# Editing a minibinder against a Flavobacteriaceae thioredoxin-like protein

The target is a thioredoxin-like protein from Flavobacteriaceae, possibly one domain of a longer chain.

Target sequence: MKKTFLFLLLIFTTVITAQESDLNWLTDFEEAKQIAKDSKKPILMYFTGSDWCAPCIMLQEDFFSTIKFKKQSQNVVLLKVDIPRRVDVISKEQLKANKKLLGKYNKEGGFPNIIALNHKGKVLDSQGSYSASLRDPDRYFSFVSKVIDDY

Starting minibinder, 78 residues: GIEEQKKEFGEFSIEQMRRLLSKIIKEEKDPQKLVNIFAELLKKIKDPDDYARIIAFIDAFLGQEYPEKTEEFEKKIQ

The predicted pose of the binder on its target:
């Protein structure tokens, strides 16, 4: 009776945590591709400069941190590709991998930039730039809706 | 020409900086010379946001064309 009740609590907690936790940002592209394949979801590959990119920080506040995006994010696999200037933000191995993705998927070096991919790494669409003066995230909400709807 | 534009690089807009770098990349095929040129041009940039964006542009280029130079470039600009 006590063990059966604890088992039901663990199942319930796991479901709640998986559905309602903070955004699940992955950092490994091969893992993201495998999860995208298994879940039949597109990947949103987000290029950011966490310690220098002011428009990226504003987009985090205006878009990624919103309840609206949290709901949308249930239908995508999130991959963060951070290119910080400080050496203590991510490991050297992670930075090397991220710069390789930068060269392949973000050739112009735009920040912020979101690349939508399928599970094979094929580019489906992209959304870049964010105006620090306008601070209007509607293009990003629409972009994600379109990627999900077309998938 | 290119040599005069390099002297004025720090006064360029981000768009002008990207255009000059693209022109230099098309004309110079020695990756060691490119890394040295990039490092010298970066020293001229005063705006921290422009500095980081130009580093990101160079990193995208090196990561695609000369991945073996990315670590050397990173060390040069630290």
């Amino acid at each position: 009776m006590k063990k059966t009740f604890l088992f039901l609590l663990l199942i319930f907690t796991t479901v709640i945590t998986a559905q309602e936790s903070d955004l699940n940002w992955l950092t490994d592209f091969e893992e993201a591709k495998q999860i995208a394949k298994d879940s039949k979801k597109p990947i949103l590959m987000y290029f950011t400069g966490s310690d220098w990119c002011a428009p990226c920080i504003m987009l985090q506040e205006d878009f990624f941190s919103t309840i609206k995006f949290k709901k949308q994010s249930q239908n995508v696999v999130l991959l963060k590709v951070d290119i910080p200037r400080r050496v203590d933000v991510i490991s050297k191995e992670q930075l090397k991998a991220n710069k390789k993705l930068l060269g392949k998927y973000n050739k112009e070096g735009g920040f912020p930039n979101i690349i939508a991919l399928n599970h094979k790494g094929k580019v489906l669409d992209s959304q870049g730039s964010y105006s620090a003066s306008l601070r209007d995230p509607d293009r990003y909400f629409s972009f994600v809706s379109k990627v999900i709807d077309d998938y | 020409g290119i040599e005069e534009q390099k002297k004025e690089f720090g006064e360029f807009s981000i768009e002008q900086m990207r255009r000059l770098l693209s022109k230099i990349i098309k004309e110079e095929k020695d990756p060691q010379k490119l890394v040295n040129i990039f490092a010298e041009l970066l020293k001229k940039i005063k705006d921290p946001d422009d500095y980081a964006r130009i580093i990101a542009f160079i990193d995208a280029f090196l990561g695609q064309e000369y991945p073996e130079k990315t670590e050397e470039f990173e060390k040069k600009i630290q």

The target's site combines aromatic loop residues (W52, F111), charged loop residues (R85, K107, E108) and a helical stretch carrying K99, K100, L102 and G103.

The starting binder, our first lead, mainly uses helix 4. Its A52 and R53 lie against target W52, A56 against F111, A60 against L102 and K107, and Q64 against G103 and K107. Binder D59 and, from helix 5, E74 both form salt bridges with target K99.

All structures and outcomes here come from computational prediction, not from an assay.

## Mutant 1: A52Q and R53W

This mutant is predicted to bind far less strongly than the current lead. Both original helix 4 residues touch target W52, and R53 also hydrogen-bonds to the target's F111 backbone. The bulkier replacements may not fit there, but the mutant has no reliable pose to check.

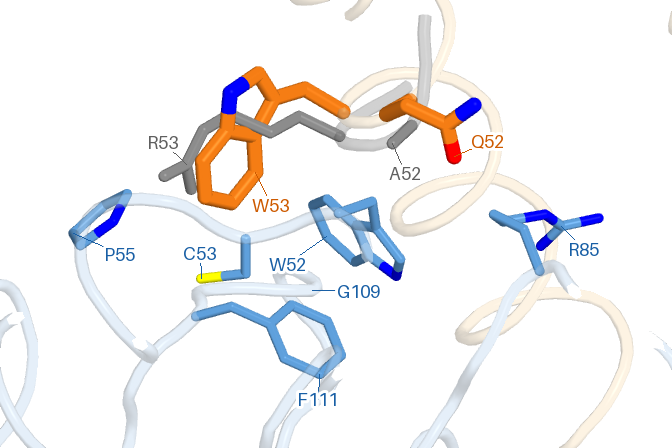
A52Q and R53W near target W52 and F111, with old side chains gray, new ones orange and target residues blue. These views use one predicted model apiece and draw its polar contacts as dashes; the discussion ignores those that don't recur across predictions.

## Mutant 2: R53V

Relative to the current lead, R53V makes the predicted interaction much weaker, and no convincing complex emerges. Valine is short and its side chain cannot donate a hydrogen bond, so losing arginine's reach to the target's F111 backbone is a plausible cause.

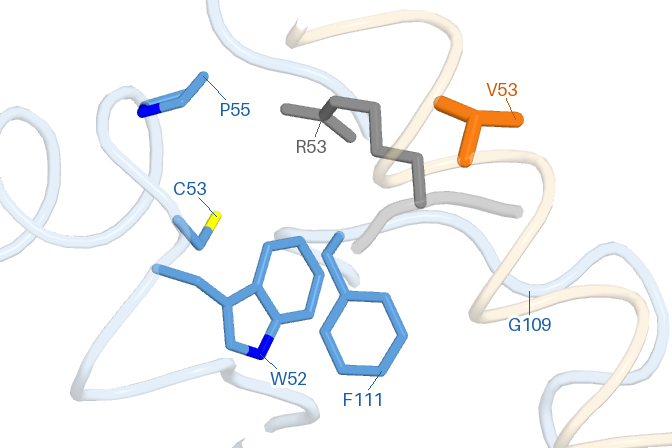
R53V beside target W52, C53 and F111.

## Mutant 3: F57L, D59E and A60D

The computed call for this trio is binding greatly weakened against the current lead, with no dependable placement. Originally, binder F57 grazes target E108 and G109, D59 pairs with K99, and A60 rests on L102 and K107. A carboxylate against leucine could be costly, though the edits cannot be separated.

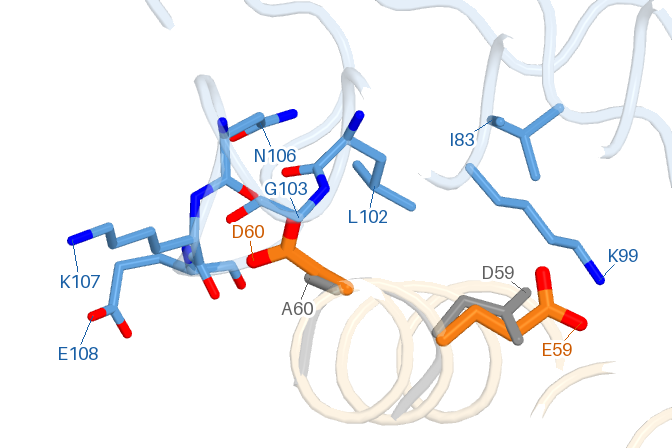
A60D and D59E overlaid on the earlier pose, near target K99, L102 and K107.

## Mutant 4: P48V and A60S

With these edits in place, the binder is expected to fall far short of the current lead, and its docking is uncertain. Binder P48, in helix 4, has no consistent target contact. Serine's hydroxyl may suit target L102 poorly, or replacing proline may alter the helix.

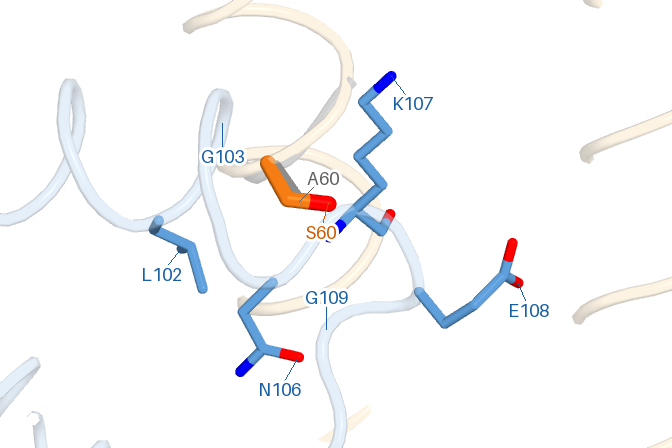
A60S overlaid on the earlier pose, near target L102, G103 and K107.

## Mutant 5: E74Q

The E74Q mutant is predicted to bind less strongly than the current lead. Its neutral amide trades the salt bridge to target K99 for a hydrogen bond, bonds to the P84 and R85 backbones, and touches V87 and L95.

Elsewhere, binder R18, A56 and P67 gain contacts, but R53 loses target W52 and F111, and Q64 loses K107. The new contacts apparently do not repay those losses.

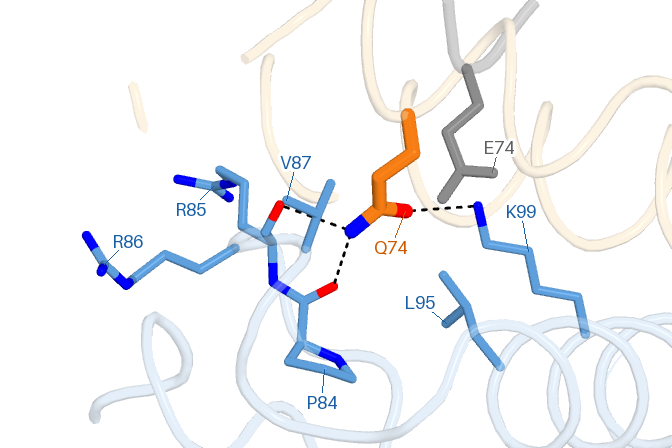
E74Q among target P84, R85, V87, L95 and K99.

## Mutant 6: D59L, A60S and Q64Y

Compared with the current lead, these edits make the modelled interaction far weaker, leaving no trustworthy pose. Leucine cannot keep D59's salt bridge to target K99, serine adds polarity beside L102, and tyrosine brings a large ring toward G103 and K107. Any of these could contribute.

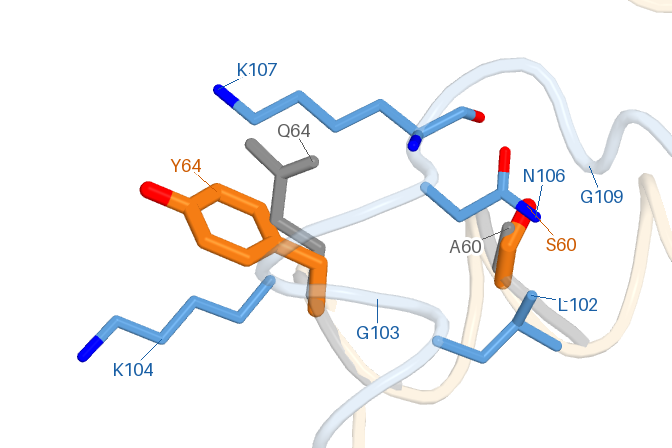
Q64Y and A60S superimposed on the earlier pose, by target L102, G103 and K107.

## Mutant 7: A52G, D59F and E74Q

Here the prediction is sharply weakened binding relative to the current lead, without a settled complex. Glycine removes the methyl touching target W52, while the other edits remove both acidic partners of target K99. That lost charge pairing is a likely contributor.

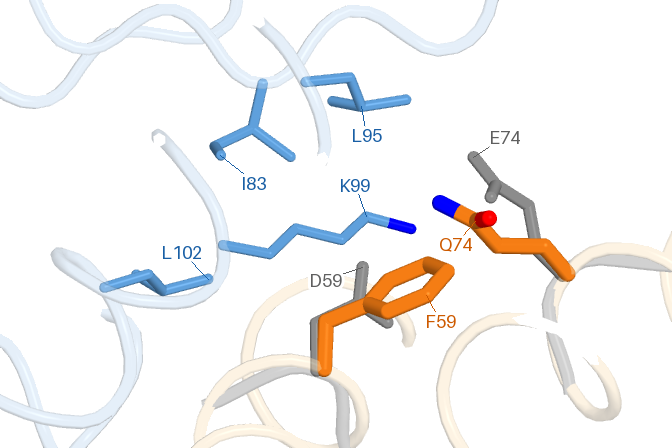
E74Q and D59F superimposed on the earlier pose, by target I83, L95 and K99.

## Mutant 8: R18Y

With R18Y, the binder is predicted to underperform the current lead badly and cannot be placed reliably. Binder R18, on helix 2, only brushes target E108 and G109, so its contacts hardly explain the drop. Longer-range attraction to E108 may matter.

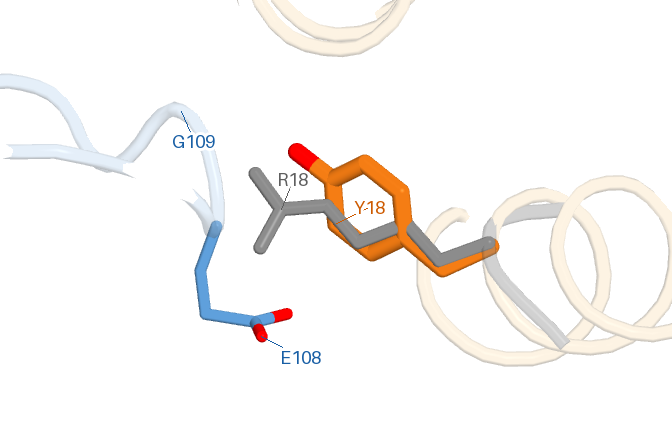
R18Y overlaid on the earlier pose, beside target E108 and G109.

## Mutant 9: D49K, F57W and A60K

This mutant is expected to bind much less strongly than the current lead, and its position is unresolved. Binder D49 originally skims target W52, and F57 skims E108 and G109. A60 is more closely packed, making lysine there a suspect, although the charge reversal and larger ring could also hurt.

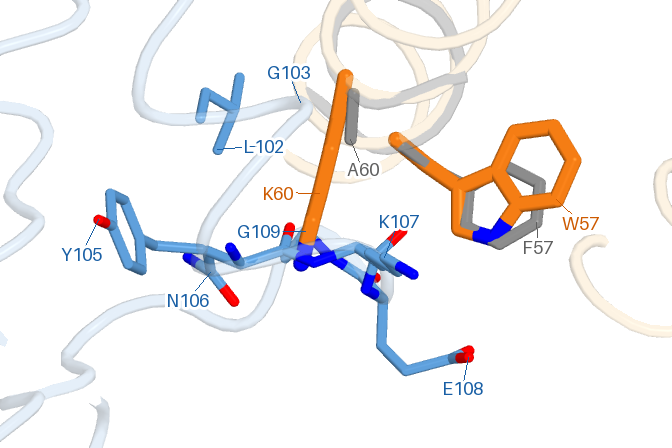
A60K and F57W laid onto the earlier pose, near target L102, K107 and E108.

## Mutant 10: E74D

Relative to the current lead, E74D makes the predicted interaction stronger. Aspartate keeps the salt bridge to target K99 with a side chain one methylene shorter.

Binder R18 gains a salt bridge and a backbone hydrogen bond with target E108, and P67 meets target K100, while R53 loses its packing on W52. The shorter acid may let the binder settle differently. E74D is carried forward.

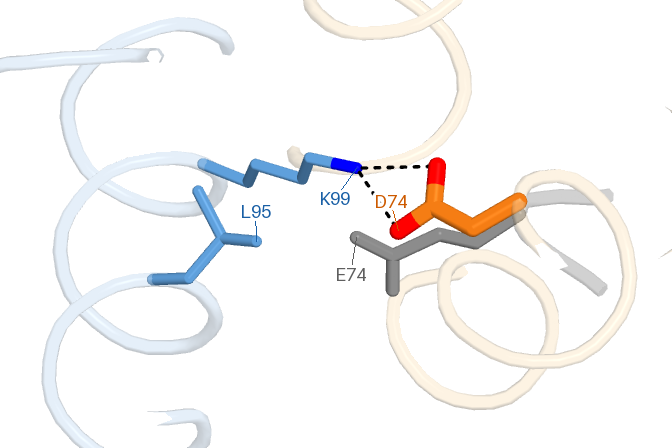
E74D beside target L95 and K99.

## Mutant 11: A60K

The computed call for A60K is binding far below the current lead, with no credible pose. Alanine fits against target L102 and K107, where a long, positive lysine probably crowds the surface and may repel K107. This time the edit at 60 is sufficient by itself.

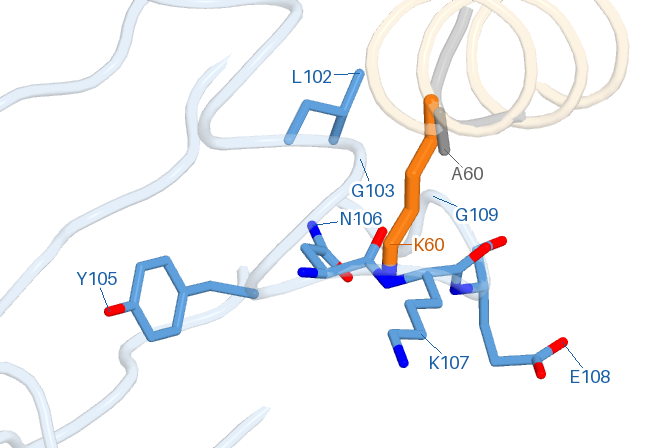
A60K laid onto the earlier pose, near target L102, G103 and K107.

## Mutant 12: G63E, Q64R and D74E

With these edits in place, the binder is predicted to outperform the current lead. Binder G63 only grazes the target helix, whereas E63 lies against K99, bringing negative charge to a lysine-rich patch. R64 retains the contacts with target G103 and K107, and the restored E74 forms salt bridges with both R85 and K99.

Binder A52, R53 and F57 gain packing on target R85, W52 and E108, respectively, while R18 loses its E108 bonds and A60 loses K107. All three edits are kept, with no individual credit. Since aspartate won earlier, the preferred acid at 74 may depend on its neighbours.

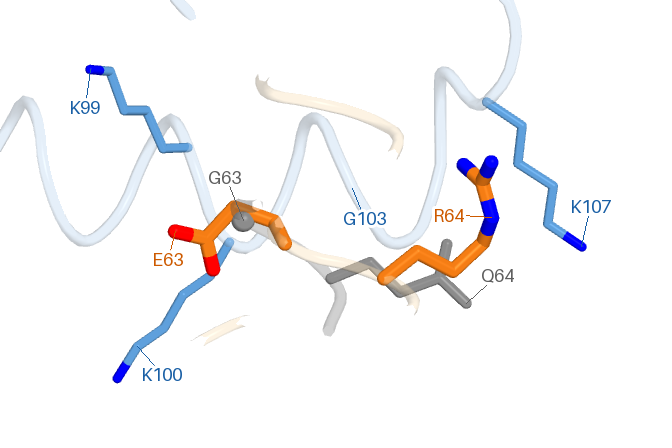
Q64R and G63E beside target K99, K100, G103 and K107.

## Mutant 13: A52W and E63Q

This mutant is modelled to bind far less strongly than the current lead. The binder's new tryptophan still touches target W52 and R85, Q63 adds K100 and G103 to its K99 contact, and A60 regains K107. However, binder E74 loses its salt bridge to target R85. Bulk near R85 or lost charge at 63 may outweigh the extra packing.

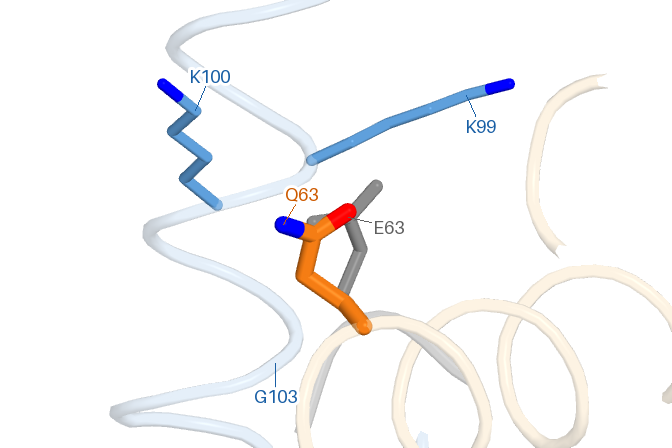
E63Q beside target K99, K100 and G103.

## Mutant 14: A60E and E74S

Against the current lead, this pair makes the computed interaction much weaker, and no clear binding mode remains. Glutamate puts size and charge where alanine meets target L102, while serine cannot replace E74's salt bridges to target R85 and K99. Either could be responsible.

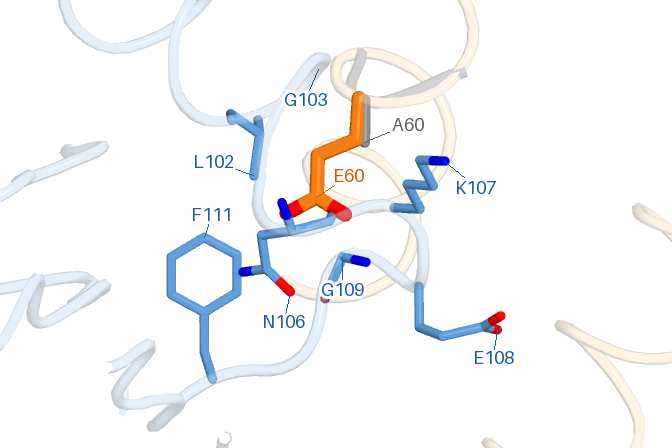
A60E overlaid on the earlier pose, near target L102, K107 and F111.

## Mutant 15: P48K and A60G

The prediction here is improved binding relative to the current lead. Binder position 48 still makes no consistent contact. Glycine gives up alanine's packing on target L102 and only brushes K99, L102 and G103.

Meanwhile, binder R18 and R64 gain hydrogen bonds to the target backbone at E108 and G103, respectively. Removing the methyl may allow a closer approach, though P48K could contribute indirectly. Both edits are carried forward.

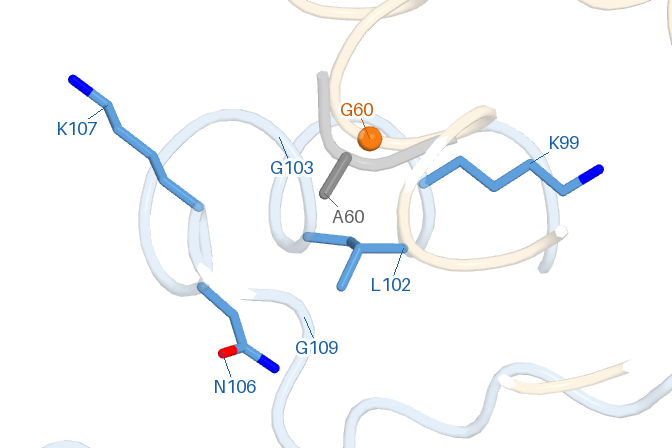
A60G near target K99, L102 and G103.

## Mutant 16: G60N, R64N and E74K

With this trio, the binder is expected to trail the current lead by a wide margin, and its placement is uncertain. N60 adds bulk facing the target helix, N64 may not reach the G103 backbone as arginine does, and K74 puts positive charge where an acid pairs with target R85 and K99. Their separate costs are unknown.

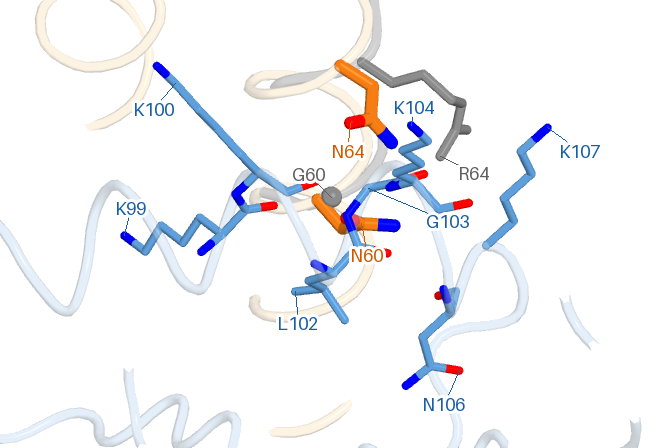
R64N and G60N superimposed on the earlier pose, by target L102, G103 and K107.

## What this target wants from a binder

The best design overall is mutant 15, predicted to bind far better than the start. It carries P48K, A60G, G63E and Q64R, with position 74 back at glutamate.

Final sequence: GIEEQKKEFGEFSIEQMRRLLSKIIKEEKDPQKLVNIFAELLKKIKDKDDYARIIAFIDGFLEREYPEKTEEFEKKIQ

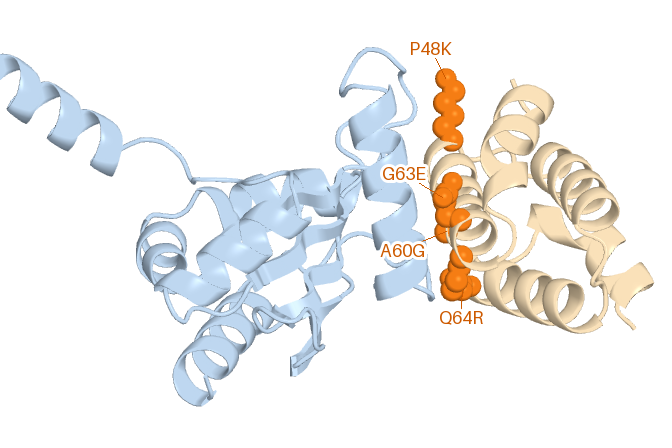
The final complex, with the target pale blue, the binder pale orange and side chains that differ from the start as orange spheres.

The predictions favor acids at binder positions 59, 63 and 74, around target K99. In the confidently modelled final interface, D59 and E74 form salt bridges with it, E74 also pairs with R85, and E63 lies against K99 and K100.

They also favor arginines that reach the target backbone: binder R18 to E108 and G109, R53 to F111, and R64 to G103, despite the like charge of nearby K107. Single edits support R18 and R53, whereas R64 arrives as part of a group.

Between these polar anchors, the preferred side chains are mostly small: binder A52 against target W52 and R85, A56 against F111, and glycine or alanine at 60. Binder I55 and F57 add packing on target R85 and E108.

The predictions argue against anything larger than alanine at 60, removing the acids, or replacing those arginines. Extra bulk at 52 also looks risky, although it appears only alongside other edits.